Changes to a minibinder against an Aeromonas chalcone isomerase domain-containing protein

The target is a chalcone isomerase domain-containing protein from Aeromonas.

Target sequence: MKPLALAITAATMALASTASAAPASGFTTLSWGDSPKRVAALNTGYKMQYKFSDNLTYQGSPKSDLFMKLRTAAPYRYVFFKNGLYSVHMDLALFDSRQAHSQLNALLKYNTLKDEMVKQFGKPTSVVEHYTEGKPFFACIYDENCGMMGSSFTTATSNVTLFIAGSENGAEGALSVHVEELRDQ

Starting binder: MKKRDPFFFFSYFGEDELVEQDDEELYRKLKKELGLDEDDEFTDDFKKALRDAKRMARKLRKFRR

A model of the two together, with the target as the first chain:
């Protein structure tokens, strides 16, 4: 965890002042370094999922449309190192391959959100958009050798990755966004 | 959509370790951290969650290139 060790050094220096308010890009009221207690106030059903060494993972359902004013299909996952928030994962829509047009719906929602992210963050720093036609879509994009559908945005404070997630058996998928603190300086 | 959440491994090991270390090294680190014996076995669900986490880490690395 070398990048987290560097973040620990920066957090130590921040003790001499108000917490450095590096906003979590796309969020209205969330900053990197926020405590689990501070994040708890923004959520219902907030509970610890995992605690392991200095890492904590909580899940919670935001009380308001916290990320880009979007509603969510699933609780958000909040990840902390030494009680400082550094990553949030969101499944913003869920797909069932047995539903009619699930592939088209996933691609449509992905492209719609990508366009909104371009308006907010600018051009993606990276785009990987391919899949093998004729194969079950969500199984294909689960396997990065078969397909990947995602766009990455690097902001001043964050890496924001939008992608369609699949599953090994192809039965399920998600439109997912992973936001984490920018550490690559 | 998660029964065993791969985000546990992603947040514990981080992207680089998940992509670069083989499963046996990651299991060894986990056993040491949890105070388990070398002979203790993780469940199949736990092992699947680790494989899913490694796949997610590879995808995130590729998306960010």
């Amino acid at each position: 965890m070398k990048p987290l060790a560097l973040a620990i050094t920066a957090a130590t220096m921040a003790l001499a002042s108000t917490a450095s308010a590096a906003p979590a890009s796309g969020f209205t009221t969330l900053s990197w370094g926020d405590s689990p207690k501070r994040v708890a106030a923004l959520n219902t059903g907030y509970k610890m999922q995992y605690k392991f060494s200095d890492n904590l993972t909580y899940q919670g359902s935001p009380k308001s449309d916290l990320f880009m004013k979007l509603r969510t299909a699933a609780p958000y996952r909040y990840v902390f190192f030494k009680n400082g928030l550094y990553s949030v994962h969101m499944d913003l829509a869920l797909f069932d391959s047995r539903q009619a047009h699930s592939q088209l719906n996933a691609l449509l929602k992905y492209n719609t959100l990508k366009d909104e992210m371009v308006k907010q963050f600018g051009k993606p720093t990276s785009v990987v958009e391919h899949y093998t036609e004729g194969k079950p879509f969500f199984a294909c994009i689960y396997d990065e050798n078969c397909g990947m559908m995602g766009s990455s945005f690097t902001t001043a404070t964050s890496n924001v990755t939008l992608f369609i997630a699949g599953s090994e058996n192809g039965a399920e998928g998600a439109l997912s966004v992973h936001v984490e603190e920018l550490r690559d300086q | 959509m998660k029964k065993r959440d791969p985000f546990f491994f992603f947040s514990y090991f981080g992207e680089d370790e998940l992509v670069e270390q083989d499963d046996e090294e990651l299991y060894r680190k986990l056993k040491k951290e949890l105070g388990l014996d070398e002979d203790d076995e993780f469940t199949d669900d736990f092992k699947k969650a680790l494989r899913d986490a490694k796949r997610m880490a590879r995808k995130l690395r590729k998306f960010r290139r």

All structures and outcomes here are computed predictions, and none has been checked by experiment.

Trial 1. R4Y/K48A ranks about level with the starting binder, which remains the working design. Binder position 4, in a loop, has no steady target contact as either Arg or Tyr. Ala48 gives up the salt bridge from Lys48 to target Glu168, suggesting that this pair is dispensable.

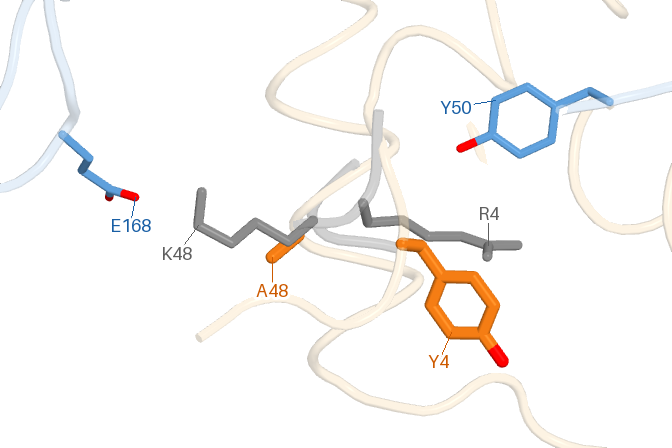
R4Y/K48A near target Tyr50 and Glu168, with old side chains in gray, new ones in orange and target residues in blue. Throughout, dashed lines are the polar contacts of just the one model drawn; the text counts only contacts that most of the models share.

Trial 2. Y12P/L30Q/E33D ranks lower and is dropped. Binder Tyr12 and Glu33 both rest against target Phe52 in the working design, while Leu30 has no steady target contact. The variant cannot be placed reliably. Proline may disrupt the first helix, and the shorter Asp33 may fall short of Phe52.

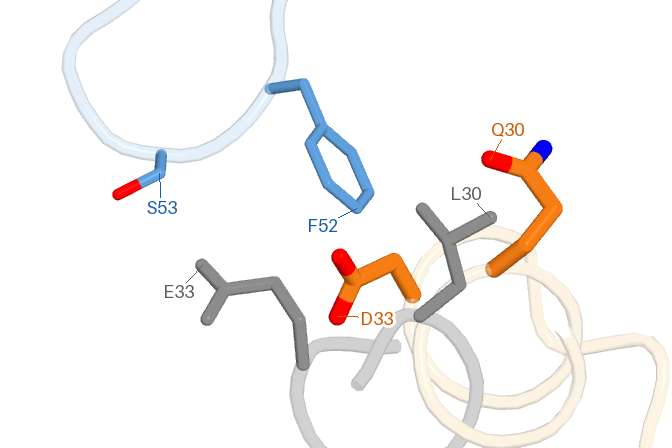
L30Q/E33D laid onto the earlier pose, near target Phe52 and Ser53.

Trial 3. Y12Q/F13L/R64A is predicted to be damaging, and its binding geometry is uncertain. It removes the binder's Tyr12 ring from target Phe52, along with the side chain of Arg64, which touches target Asn159 and pairs with Glu180. Phe13 has no steady target contact but could support the fold.

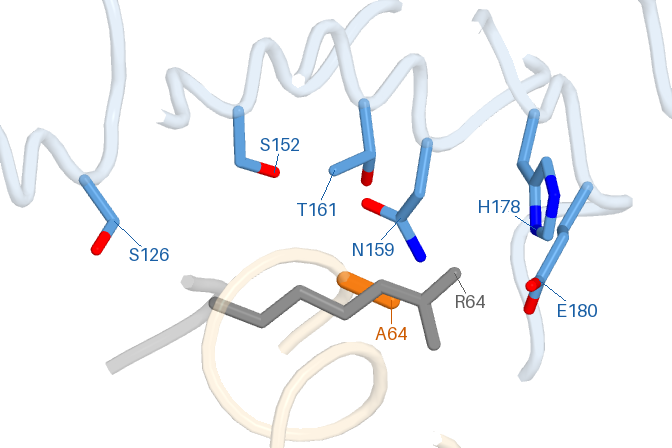
R64A near target Asn159 and Glu180.

Trial 4. With D5A/F7Y, predicted binding is weaker and no dependable pose emerges. Binder Asp5 lies against target Tyr50 and forms a salt bridge with Arg77, which alanine cannot keep. Tyr7 adds a hydroxyl to a ring that sits on target Arg77 and His89. Either change could be responsible.

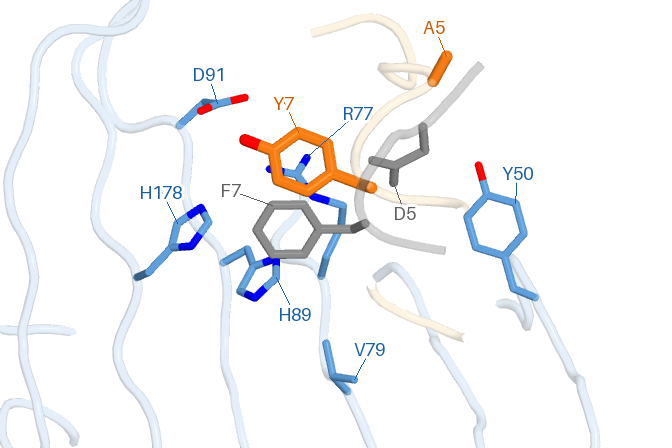
D5A/F7Y near target Tyr50, Arg77 and His89.

Trial 5. R55H/F63H is predicted to destabilize the complex, leaving its arrangement unresolved. Both positions are in the binder's last helix. Arg55 lies on target Tyr142 and pairs with Asp143 and Glu144, while Phe63 covers a patch including Val128, Met148, Gly150 and Thr161. Histidine, mostly neutral yet polar, is probably a poor substitute in both roles.

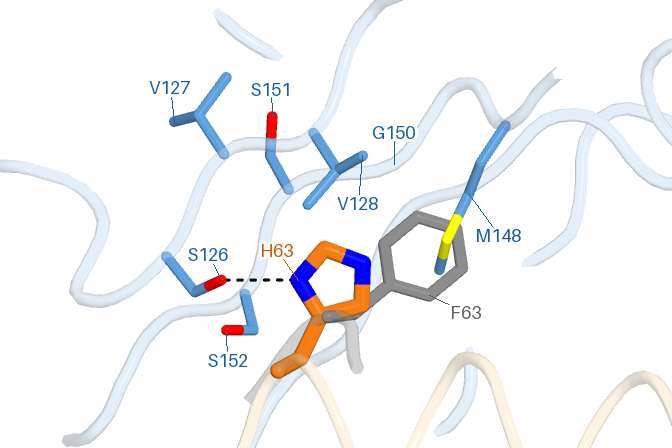
F63H near target Val128, Met148 and Gly150.

Trial 6. D5S/R55G/M56L ranks lower, without a trustworthy pose. It removes the charges that pair binder Asp5 with target Arg77 and binder Arg55 with target Asp143 and Glu144. Glycine may also loosen the helix. Met56 only grazes target His89, so it has little direct contact to lose.

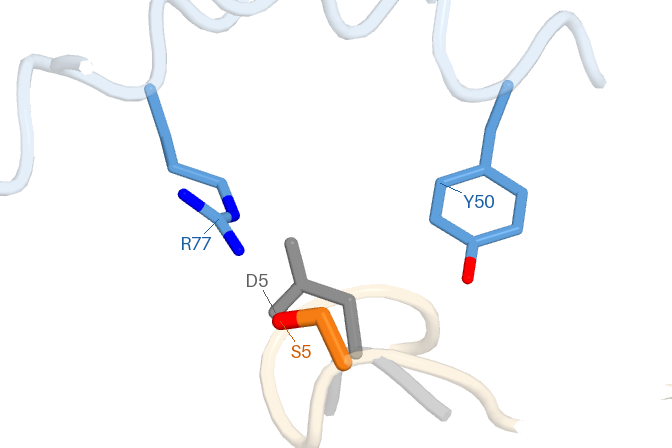
D5S laid onto the earlier pose, near target Tyr50 and Arg77.

Trial 7. S11L/Y12V/R65Q ranks higher and becomes the working design. Binder Ser11 had a hydrogen bond to target Thr57; Leu11 instead packs against Tyr50 and Asn55. Val12 keeps the contact with target Phe52, although binder Phe8 loses it, and position 65 still just brushes target Ser126. Nonpolar packing on these strands plausibly explains the gain, but no change is isolated.

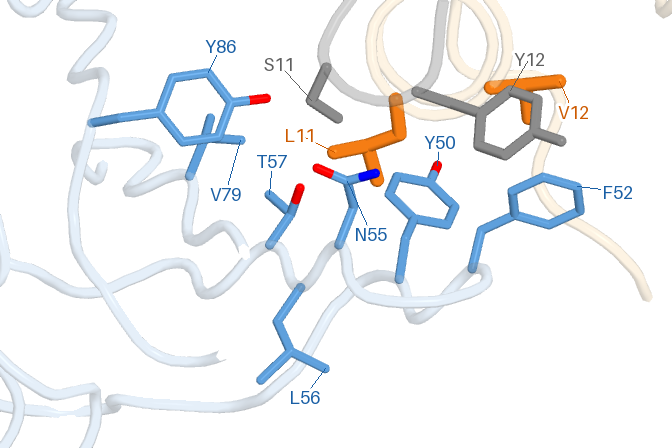
S11L/Y12V near target Tyr50, Phe52, Asn55 and Thr57.

Trial 8. Predicted affinity decreases sharply with L11Q/K62E/R64F, and the binder has no clear placement. Gln11 puts a polar group where leucine meets target Tyr50 and Asn55. Glu62 reverses the charge of a lysine resting on target Met148, and Phe64 cannot retain the salt bridge to target Glu180. The losses may add up.

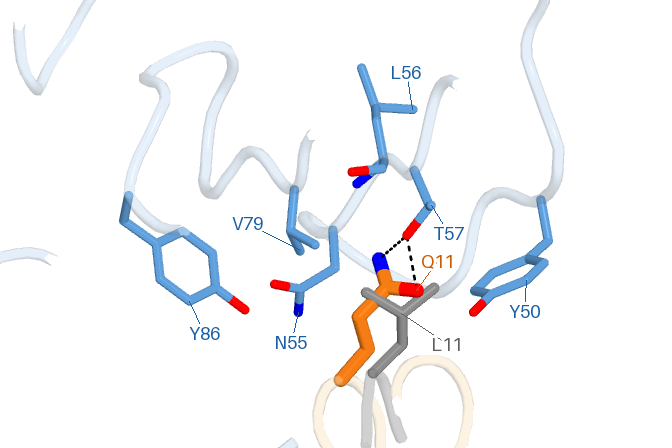
L11Q near target Tyr50 and Asn55.

Trial 9. F7D/E15I is predicted to be tolerated, and the working design stays. Binder Phe7 contacts target Arg77, Val79 and His89; Asp7 trades much of that packing for a salt bridge to Arg77, but sits near the like-charged target Asp91. Ile15 removes a negative charge near target Glu180 and makes little contact. Gains and losses may cancel.

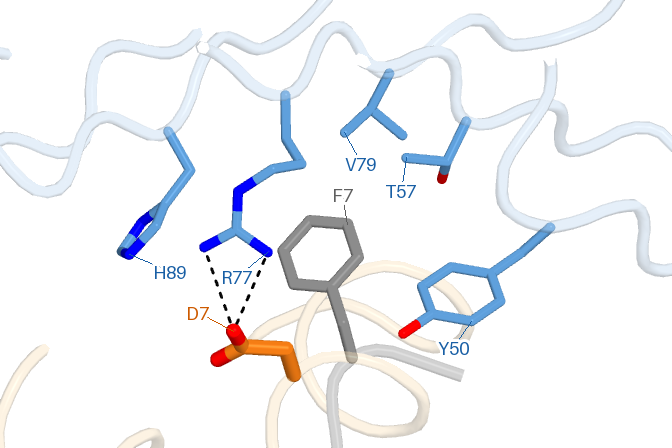
F7D near target Arg77, Val79 and His89.

Trial 10. K3L/R55L/R64Y ranks lower and yields no reliable complex. Binder Lys3 has no steady target contact, but the arginines pair with target acids: Arg55 with Asp143 and Glu144, Arg64 with Glu180. Uncharged replacements cannot form those salt bridges, a likely cost on this acidic surface.

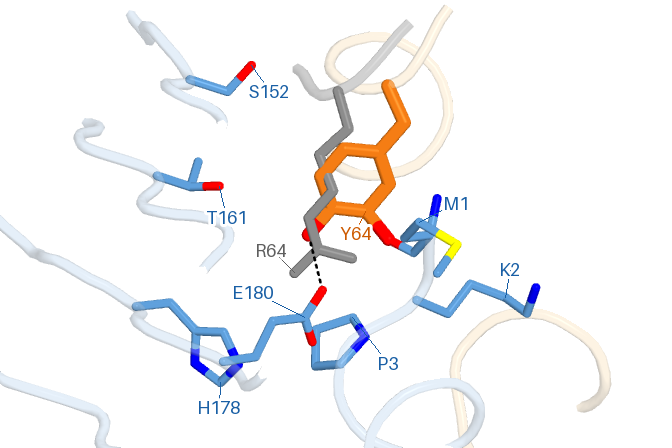
R64Y near target His178 and Glu180.

Trial 11. For D5L/K48Y/R55F, predicted binding is much weaker and the pose is uncertain. Bulky neutral residues replace binder Asp5, Lys48 and Arg55, removing their salt bridges to target Arg77, Glu168 and Asp143/Glu144, respectively. Leu5 also lacks the carboxylate that can hydrogen-bond to target Tyr50. Trial 1 suggests that the Lys48 pair matters least.

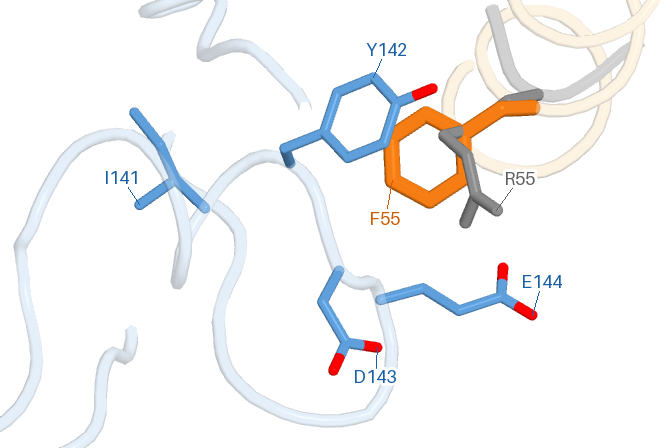
R55F near target Tyr142, Asp143 and Glu144.

Trial 12. R58E/K62F is predicted to destabilize the complex and is not kept. Binder Glu58 turns a salt bridge with target Glu144 into a like-charge encounter, while Phe62 adds target Val128 to the Met148 contact that lysine made. Nearby, binder Arg55 loses its pairing with target Asp143, and binder Lys59 its hydrogen bond to the Tyr142 backbone. Disturbance along this acidic stretch may outweigh the added packing.

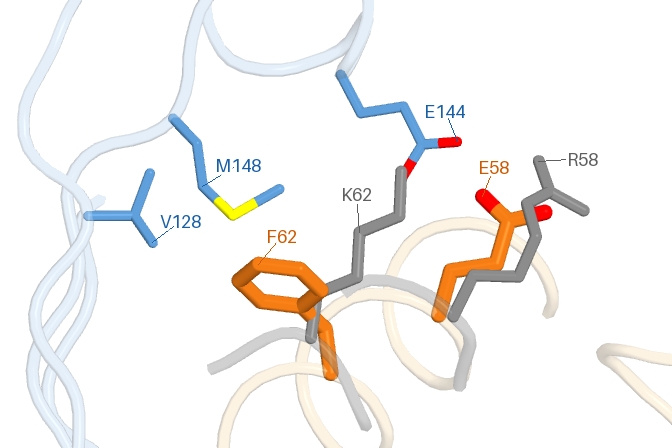
R58E/K62F near target Val128, Glu144 and Met148.

Trial 13. F8S/L11F/R55K ranks lower. Binder Ser8 still touches target Tyr50, with a much smaller side chain. Phe11 meets target Thr57 and Val79 instead of Tyr50 and Asn55, and binder Asp5 loses hold of Tyr50. Lys55 stays on target Tyr142 but forms neither of arginine's salt bridges, so retaining the charge does not preserve the contacts here.

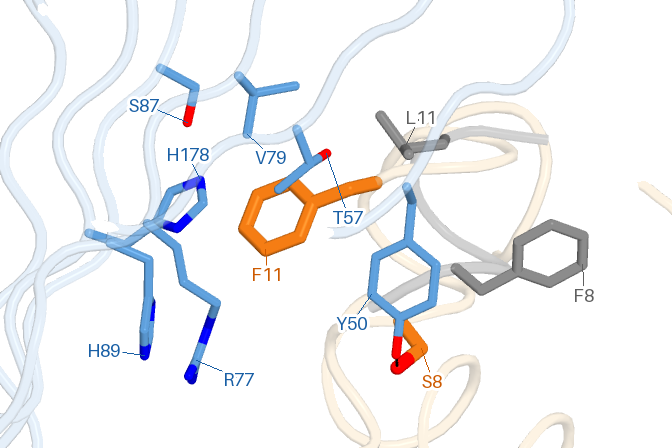
F8S/L11F near target Tyr50, Thr57 and Val79.

Trial 14. E15I/K59I is predicted to be advantageous and is carried forward. Binder Ile15 removes the like charge near target Glu180 without making a steady contact. Lys59 hydrogen-bonded to the target backbone at Ile141 and Tyr142; Ile59 packs on target Phe163 instead. The pose shifts: binder Arg55 takes over those backbone bonds while releasing Asp143, and binder Arg51 replaces Lys48 as the partner of target Glu168. Gaining nonpolar contact while keeping the backbone bonded may explain the result.

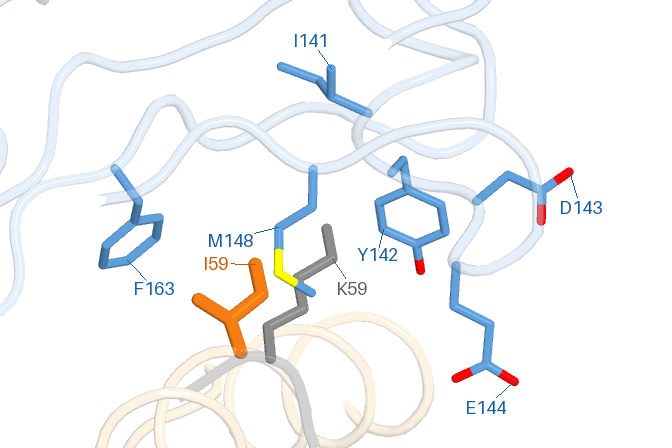
K59I near target Ile141, Tyr142 and Phe163.

Trial 15. Predicted affinity decreases steeply with R55L/F63Y, and no convincing pose remains. Leucine cannot supply binder Arg55's hydrogen bonds to the target backbone at Ile141, Tyr142 and Gly147. Tyr63 adds a hydroxyl where phenylalanine fits against target Val128, Met148 and Gly150, possibly crowding the site. The two effects cannot be separated.

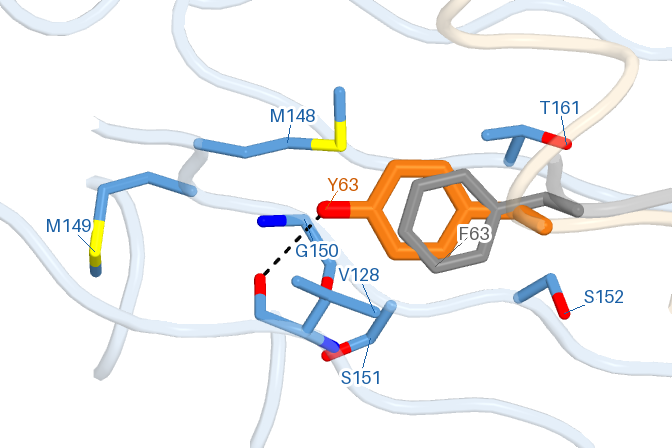
F63Y near target Val128, Met148 and Gly150.

Trial 16. F7D/D45E leaves predicted binding essentially unchanged and is not adopted. Binder Asp7 gives up phenylalanine's contact with target His89, touches Tyr50 and Thr57, and pairs with Arg77. Binder Asp5 loses its own bridge to Arg77, so the pairing simply moves. Position 45 has no steady target contact with either acid.

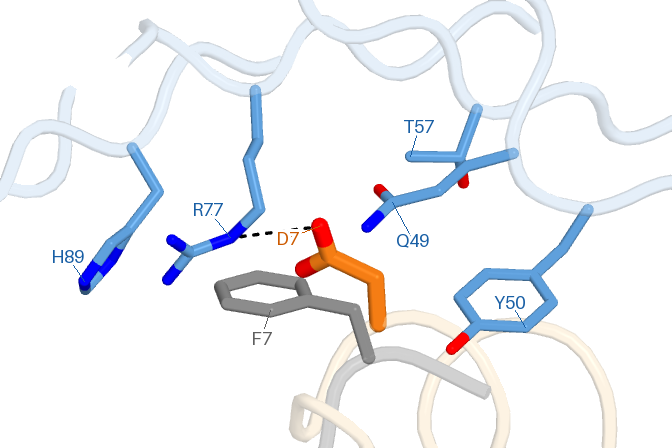
F7D near target Tyr50, Thr57 and Arg77.

Trial 17. F10M/R58K/K62F ranks higher and becomes the working design. Binder Lys58 preserves the salt bridge to target Glu144, unlike Glu58 in trial 12. Phe62 covers target Val128 and Met148, as Lys62 already does in this pose, and position 10 still has no steady target contact. Binder Leu11 gains target Lys51. An aromatic ring may suit the nonpolar patch better, but the contacts change too little to settle the cause.

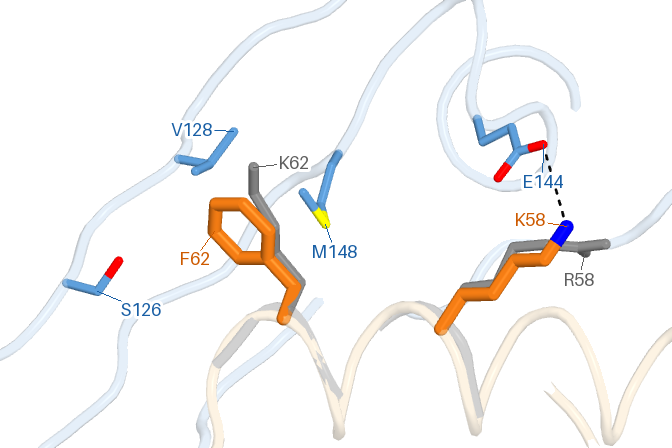
R58K/K62F near target Val128, Glu144 and Met148.

Trial 18. F7D/M56T/K58E is predicted to be tolerated, and the working design stands. Binder Asp7 again pairs with target Arg77, while Thr56 only grazes the target His89 that methionine packed against. Glu58 replaces the salt bridge to target Glu144 with a like charge. Either that costs little or the other changes offset it, so charge reversal alone may not explain trial 12.

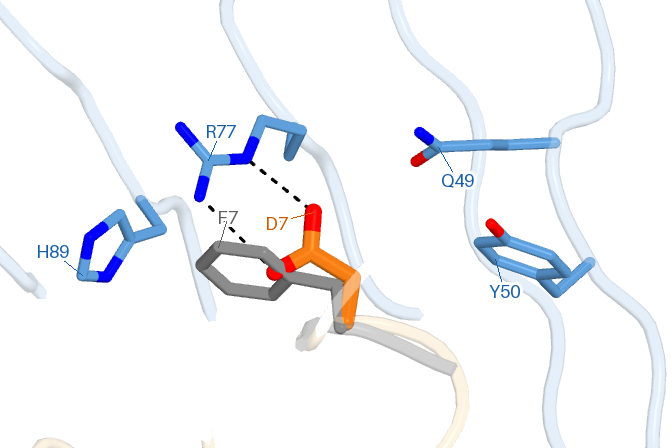
F7D near target Tyr50, Arg77 and His89.

The best design is that of trial 17, which ranks far higher than the start and has a confidently predicted interface. It carries F10M/S11L/Y12V/E15I/R58K/K59I/K62F/R65Q.

Final binder: MKKRDPFFFMLVFGIDELVEQDDEELYRKLKKELGLDEDDEFTDDFKKALRDAKRMAKILRFFRQ

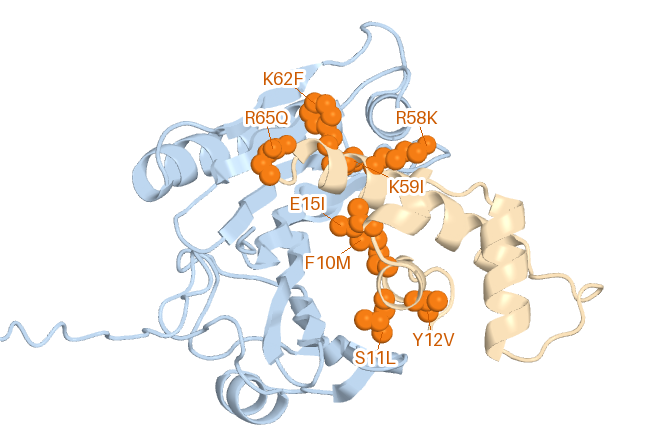
The final complex, with the target in pale blue, the binder in pale orange and side chains that differ from the start as orange spheres.

The predictions favor a binder that covers two areas of this target, although every trial combines changes, so individual preferences are inferred. At target Tyr50 and Phe52, they favor nonpolar packing from binder Phe8, Leu11 and Val12, with Asp5 hydrogen-bonding to Tyr50. Binder position 7, facing target Arg77, accepts either a phenylalanine or an aspartate.

On the last helix, they favor nonpolar Ile59, Leu60, Phe62 and Phe63 over the surface formed by target Val128, Met148, Thr161, Phe163 and His178. Binder Asp52 hydrogen-bonds to target Tyr142, and Arg55 reaches the backbone around it. Binder Lys58 and Arg51 complement target Glu144 and Glu168, though the bridges to these acids appear less essential.

The predictions argue most consistently against replacing binder Arg55, since every variant that does so ranks lower, even with lysine. Variants that replace Asp5 or Arg64 also rank lower, although Arg64 has no steady contact in the final complex. Proline or glutamine at 12, glutamine or phenylalanine at 11, and a polar ring at 63 likewise appear only in lower-ranking designs.